The target is a phage tail assembly protein from Lachnoanaerobaculum.

Target sequence: MIGEKMSKELEKDIEVVEKNDTAVIVFDEPYKWEGKEYTSVDISNMKNLKGIDLIESLDNGNGLSTSVNGEYNIKTIMSLVSRATGIPVEFFEYLPIKEVIKIKYKAIRFL

Starting minibinder: SSANESPEDRAEREAAMRSLAIRMRRVAEEIKEHEEQGGDPEVQRNLRKIFGILLMFYKDLEAAQ

All structures and effects on binding described here are computed by a model, and none has been measured.

## Trial 1

Q: The starting design is the reference. Binder R23, in helix 1, packs against target L111 and hydrogen-bonds to its backbone, while N46, in helix 2, touches target I55. What does R23→N + N46→R do?

A: The pair is expected to hurt, so the reference stands. N23 keeps the hydrogen bond but loses the packing, and R46 still touches I55. Asparagine may be too short to lie along the leucine, though either edit could be responsible.

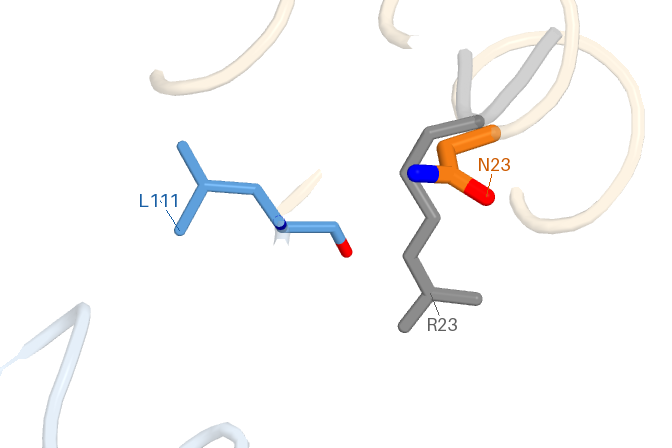
R23→N beside target L111, with the old side chain gray, the new one orange and the target blue, as in all close-ups. Each close-up shows one of several predicted models, with close polar atoms joined by dashes; the text follows the consensus of the predictions, so the two can differ.

## Trial 2

Q: Neither binder E14, in helix 1, nor K59, in helix 2, has a lasting contact with the target. What follows from E14→L + K59→A?

A: These edits are expected to enhance affinity, and both enter the reference. L14 packs against target L10 and I14, while A59 stays out of contact. Binder A11 gains target D13, and E12 and A15 gain target V17, although E12 loses its packing on target K106 and R23 its packing on L111. Leucine plausibly suits this nonpolar patch better than a charged glutamate, but its share is not isolated.

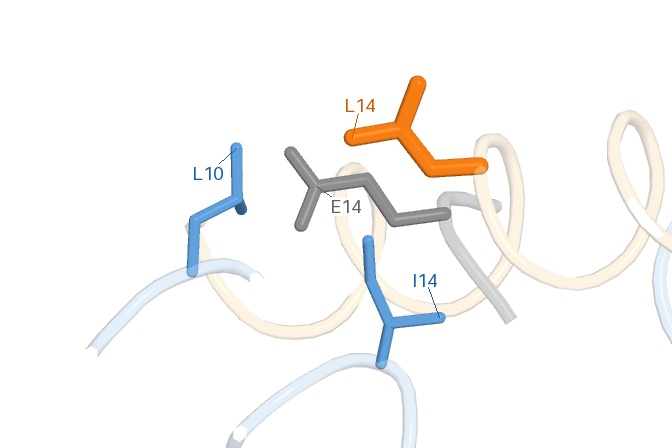
E14→L with target L10 and I14.

## Trial 3

Q: Binder D9, in helix 1, grazes target Y105. D60, in helix 2, packs against target N73 and forms a salt bridge with K104. How does D9→L + D60→E fare?

A: It is expected to help, and the reference takes up both edits. L9 settles against target I101 and Y105, and E60 adds target G70 to the contacts D60 had. Binder E12 and R23 recover their lost packing, and binder L54 meets target L111. Leucine probably covers nonpolar surface that aspartate could not, while glutamate adds reach without surrendering the charge.

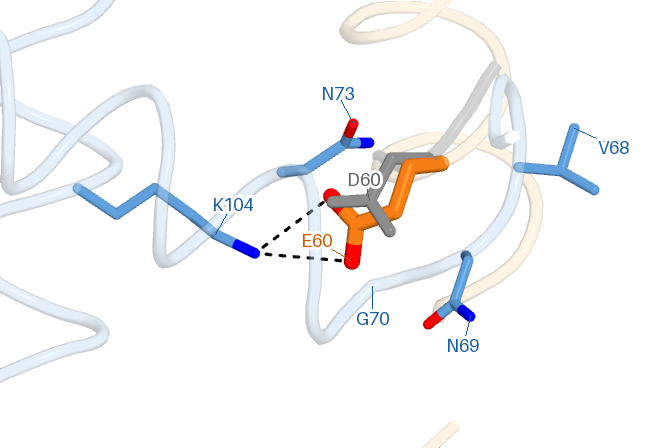
D60→E with target G70, N73 and K104.

## Trial 4

Q: Binder R13, in helix 1, rests on target Y105, and L61, in helix 2, touches both Y105 and I108. What happens with R13→F + L61→F?

A: Affinity is expected to fall sharply, and the reference is kept. The binder adopts a different pose, in which neither phenylalanine holds a contact. Rings might seem natural partners for a tyrosine, but there may be too little room for them here.

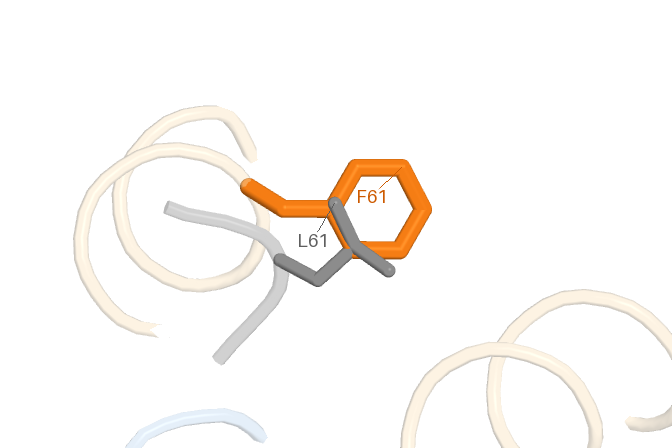
L61→F, with the two binders superimposed.

## Trial 5

Q: Binder A16, in helix 1, sits against target Y105 and I108. F57, in helix 2, nestles among target L54, N73, T76, I77 and L111. What comes of A16→R + F57→M?

A: This is expected to hurt badly and is dropped. The model cannot place the binder with confidence, so any explanation rests on the reference. Arginine may overcrowd a space sized for alanine, and flexible methionine may fill the pocket less well than a flat ring.

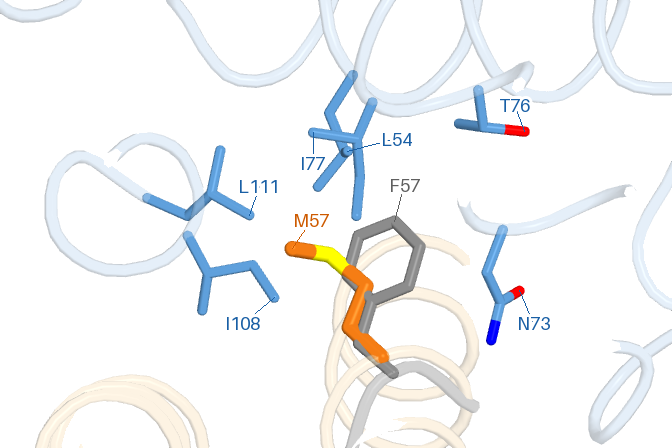
F57→M in the reference pose, with target L54, N73, T76, I77 and L111.

## Trial 6

Q: Binder L20, in helix 1, touches target I108, and F57 occupies the pocket between target L54, N73, T76, I77 and L111. What about L20→F + F57→Y?

A: A large loss of affinity is expected, leaving the reference unchanged. No reliable pose emerges. Tyrosine's hydroxyl may be unwelcome in a largely nonpolar pocket, or the extra bulk at position 20 may push the binder away.

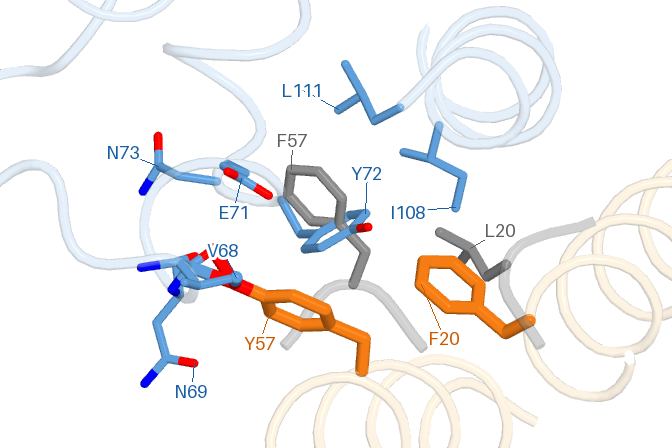
L20→F + F57→Y with target residues including Y72, N73, I108 and L111.

## Trial 7

Q: Binder R23 holds target L111 by packing and a backbone hydrogen bond. E60 touches target G70 and N73 and pairs with K104. What is the effect of R23→I + E60→H?

A: The combination is expected to reduce affinity greatly and is set aside. With the pose uncertain, only general chemistry offers a reason: isoleucine's side chain cannot donate a hydrogen bond, and histidine offers the lysine no negative charge.

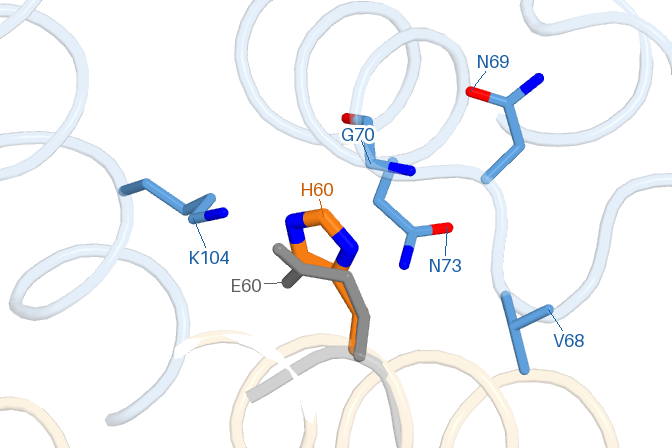
E60→H in the reference pose, with target G70, N73 and K104.

## Trial 8

Q: Binder A15, in helix 1, touches target V17, and F57 sits in its pocket beside target L54, I77 and L111. Where does A15→V + F57→T lead?

A: It is expected to hurt, so neither edit is kept. V15 spreads onto target I14, E18 and R109 as well as V17. T57 hydrogen-bonds to target N73 and touches I108, but leaves the rest of the pocket. Binder M56 gains target Y72 and E60 bonds to target S67, yet the salt bridges from binder R18 to target E11 and from E60 to K104 disappear. The new contacts apparently do not repay these losses.

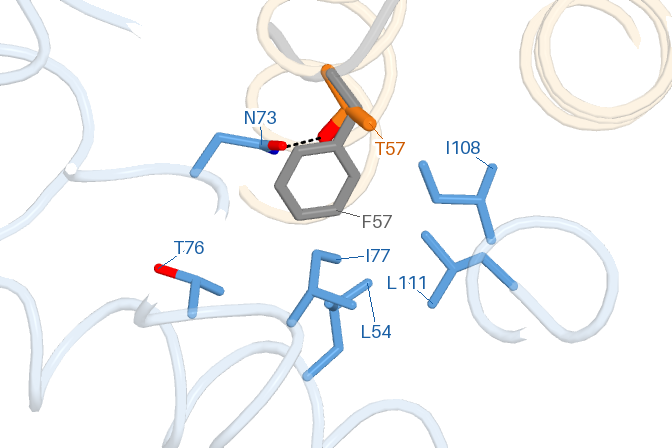
F57→T with target L54, N73, T76, I77, I108 and L111.

## Trial 9

Q: In helix 2, binder M56 lies against target S67 and N73, and L61 against target Y105 and I108. How does M56→Y + L61→R turn out?

A: The edits are expected to hurt severely, and the reference remains. The model finds no convincing arrangement of the complex. Arginine would bring positive charge to a nonpolar contact near target K104, and tyrosine might crowd the loop around S67.

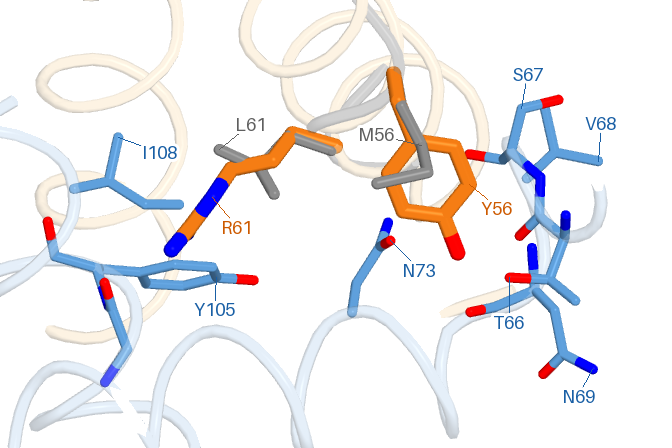
M56→Y + L61→R in the reference pose, with target S67, N73, K104, Y105 and I108.

## Trial 10

Q: Binder L9 covers target I101 and Y105, while I53, in helix 2, lies on target L54, I55 and L58. What do the larger side chains of L9→W + I53→Y bring?

A: Lower affinity is expected, and they are not adopted. W9 adds target K102. Y53 keeps L58 but trades L54 and I55 for target G63 and L64. Binder F57 picks up L58, while E12 stops packing on target K106 and A16 on Y105. The tyrosine seems to overshoot a patch that isoleucine fits closely.

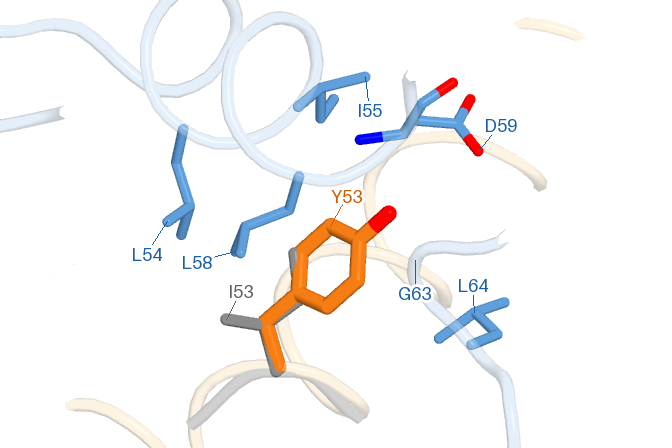
I53→Y with target L54, I55, L58, G63 and L64.

## Trial 11

Q: Binder R13 leans on target Y105, and I50, in helix 2, on target G51 and I55. What does R13→V + I50→W change?

A: It is expected to reduce affinity by a wide margin, so the reference holds. V13 still touches Y105, but W50 shifts to target L54 and L111. Binder A16 loses Y105, R23 its packing on L111, and N46 its contact with I55. Glycine lets a helix approach closely, and tryptophan may be too bulky to preserve that fit.

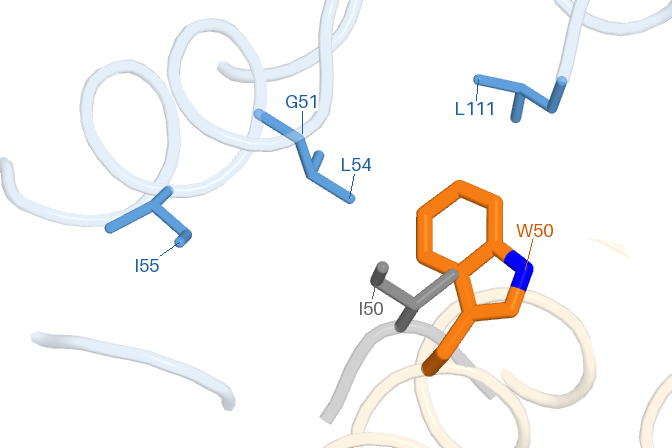
I50→W with target G51, L54, I55 and L111.

## Trial 12

Q: Binder R23 packs on target L111 and bonds to its backbone, and I50 spans target G51 and I55. What should we expect of R23→E + I50→V?

A: This pair is expected to hurt and goes no further. E23 keeps the packing without the hydrogen bond, and V50 reaches only I55. Glutamate cannot donate a hydrogen bond as arginine does, and valine is a carbon shorter than isoleucine. Either shortfall could matter.

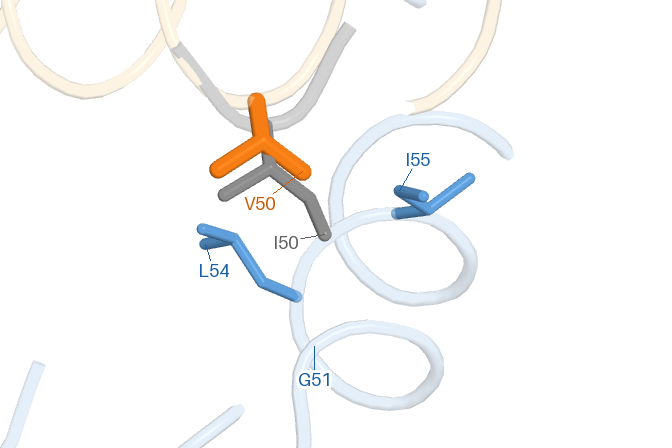
I50→V with target G51, L54 and I55.

## Trial 13

Q: Binder R13 and A16 both touch target Y105, with A16 also meeting I108. What results from R13→K + A16→L?

A: Affinity is expected to drop steeply, and the edits are discarded. The binder has no dependable placement. Since lysine preserves the charge, suspicion falls on leucine, which, like arginine in trial 5, may be too large for position 16. Neither trial tests that position alone.

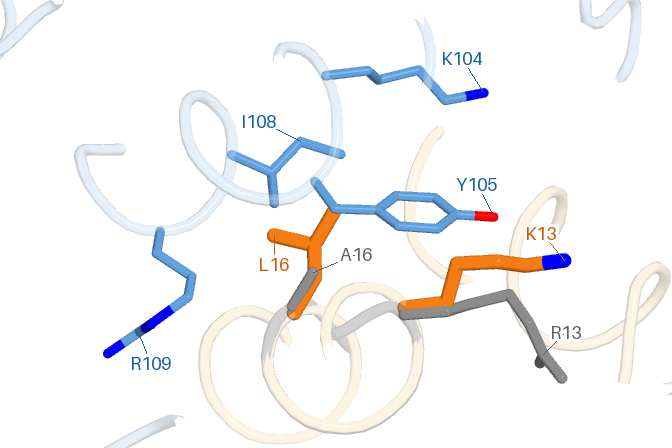
R13→K + A16→L in the reference pose, with target K104, Y105, I108 and R109.

## Trial 14

Q: Binder I53 packs on target L54, I55 and L58, and E60 pairs with target K104 beside G70 and N73. How does I53→F + E60→M compare?

A: It is expected to hurt greatly, so nothing carries forward. F53 exchanges I55 for target T76, and M60 only brushes G70 and K104. Binder F57 loses T76 and L111 while gaining target I108, I50 slides from target G51 to L54, and binder Q65 makes a backbone hydrogen bond to K104. The new ring may displace F57, while methionine cannot replace the salt bridge.

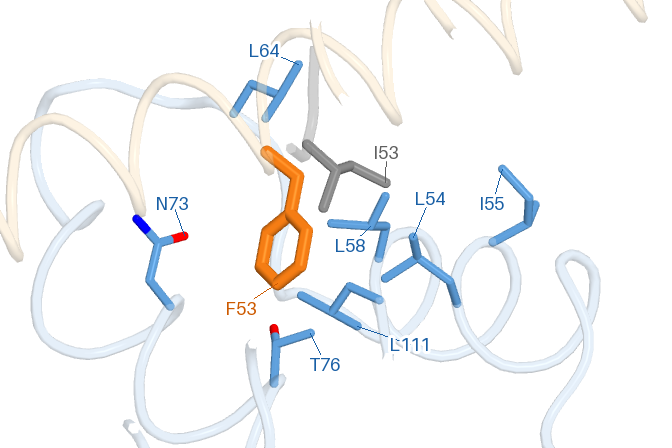
I53→F with target L54, I55, L58, T76 and L111.

## Trial 15

Q: Binder F57 fills the pocket bounded by target L54, N73, T76, I77 and L111, and E60 forms its salt bridge with target K104. What does F57→D + E60→Q do?

A: A major reduction in affinity is expected, and the reference stays. D57 makes only glancing contact with N73, and Q60 hydrogen-bonds to K104. Binder R23 and M56 find target I108 and V68 respectively, but N46 and K49 lose target I55, and I50 loses G51. A small, charged aspartate probably leaves the pocket empty and loosens helix 2.

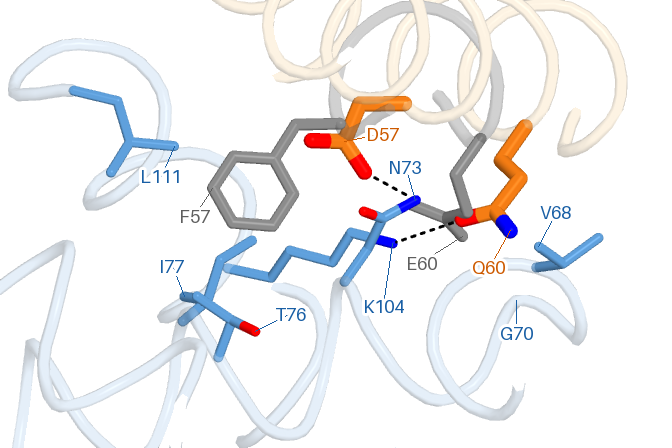
F57→D + E60→Q with target N73, T76, I77, K104 and L111.

## Trial 16

Q: Binder A15 touches target V17, and L61 packs against target Y105 and I108. What follows from A15→G + L61→H?

A: These edits are expected to hurt heavily and are left behind. No pose is predicted with confidence. Glycine removes the contacting methyl group and tends to destabilize helices, while histidine puts a polar ring on a nonpolar surface, so both are plausible causes.

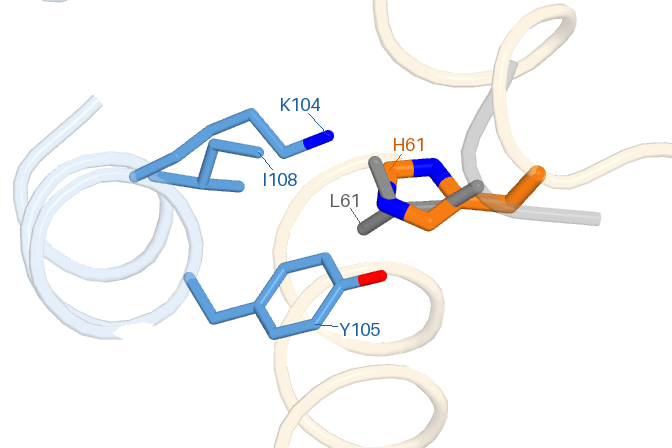
L61→H with target K104, Y105 and I108.

## Trial 17

Q: Binder E5, in the loop before helix 1, skims target Y105. E60 contacts target G70, N73 and K104. How does E5→V + E60→Q fare?

A: It is expected to reduce affinity, so the reference is retained. V5 has no stable contact. Q60 hydrogen-bonds to N73, K104 and the backbone of G70, and binder F57 gains target I108. Neutral hydrogen bonds may not make up for the salt bridge. The loss is milder than in trial 15, which shares E60→Q, suggesting that F57→D does much of the damage there.

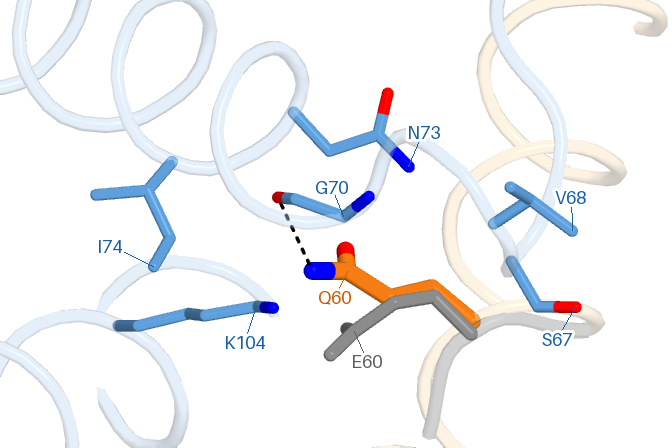
E60→Q with target G70, N73 and K104.

## Trial 18

Q: Binder L9 lies on target I101 and Y105, and L61 on Y105 and I108. What happens with L9→K + L61→F?

A: Affinity is expected to suffer greatly, and neither edit survives. The pose is unresolved. Lysine may be repelled by the nearby target K102 and K106. L61→F also accompanies the large loss in trial 4, which strengthens the suspicion that a ring fits poorly there.

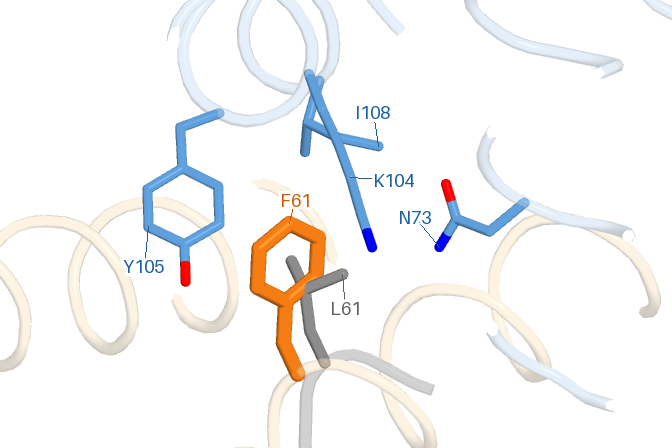
L61→F with target N73, K104, Y105 and I108.

## Trial 19

Q: In helix 1, binder A11 touches target D13, and binder R13 touches target Y105. What is the effect of A11→N + R13→L?

A: The pair is expected to hurt and is not taken up. L13 keeps Y105 and binder F57 gains target I108, but N11 has no persistent contact. Binder E12 loses target V17, and L14 loses target L10 and I14. Helix 1 seems to part from that patch, perhaps because asparagine favors helices less than alanine does.

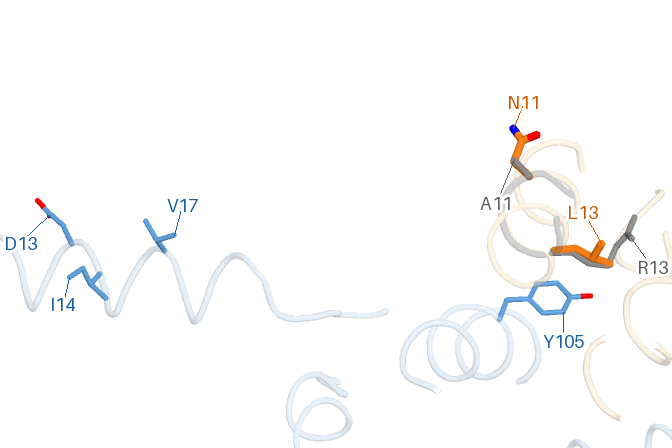
A11→N + R13→L with target D13, I14, V17 and Y105.

## What this target wants

The best design is the reference from trial 3, carrying D9→L + E14→L + K59→A + D60→E. Its modelled interface is confident, and it is expected to bind far more strongly than the starting design.

Final sequence: SSANESPELRAERLAAMRSLAIRMRRVAEEIKEHEEQGGDPEVQRNLRKIFGILLMFYAELEAAQ

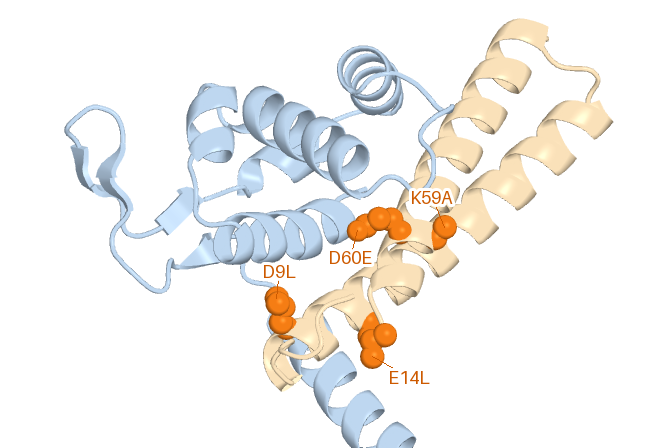
The final complex, with the target pale blue, the binder pale orange and the side chains that differ from the start as orange spheres.

Because every edit comes paired with another, preferences at single positions are inferences. On binder helix 2, the predictions favor closely fitted nonpolar side chains: isoleucines at 50 and 53 along target G51, L54, I55 and L58, phenylalanine at 57 in the pocket by target T76, I77 and L111, and leucine at 61 against target Y105 and I108. Position 60 appears to want glutamate, whose charge pairs with target K104.

On binder helix 1, they favor leucine at 9 for target I101 and Y105, and leucine at 14 for target L10 and I14. Small alanines suit 11, 15 and 16, and leucine at 20 meets target I108. Arginines at 13 and 23 lie against target Y105 and L111 respectively, the latter also bonding to the backbone. Around these, binder E12 pairs with target K106, and R18 with target E11 and E18.

The predictions argue against enlarging binder position 16, putting rings at 50, 53 or 61, replacing F57, or removing the negative charge at 60. They favor extending nonpolar contact at the edge of the interface while preserving the fit and the charge pairs already there.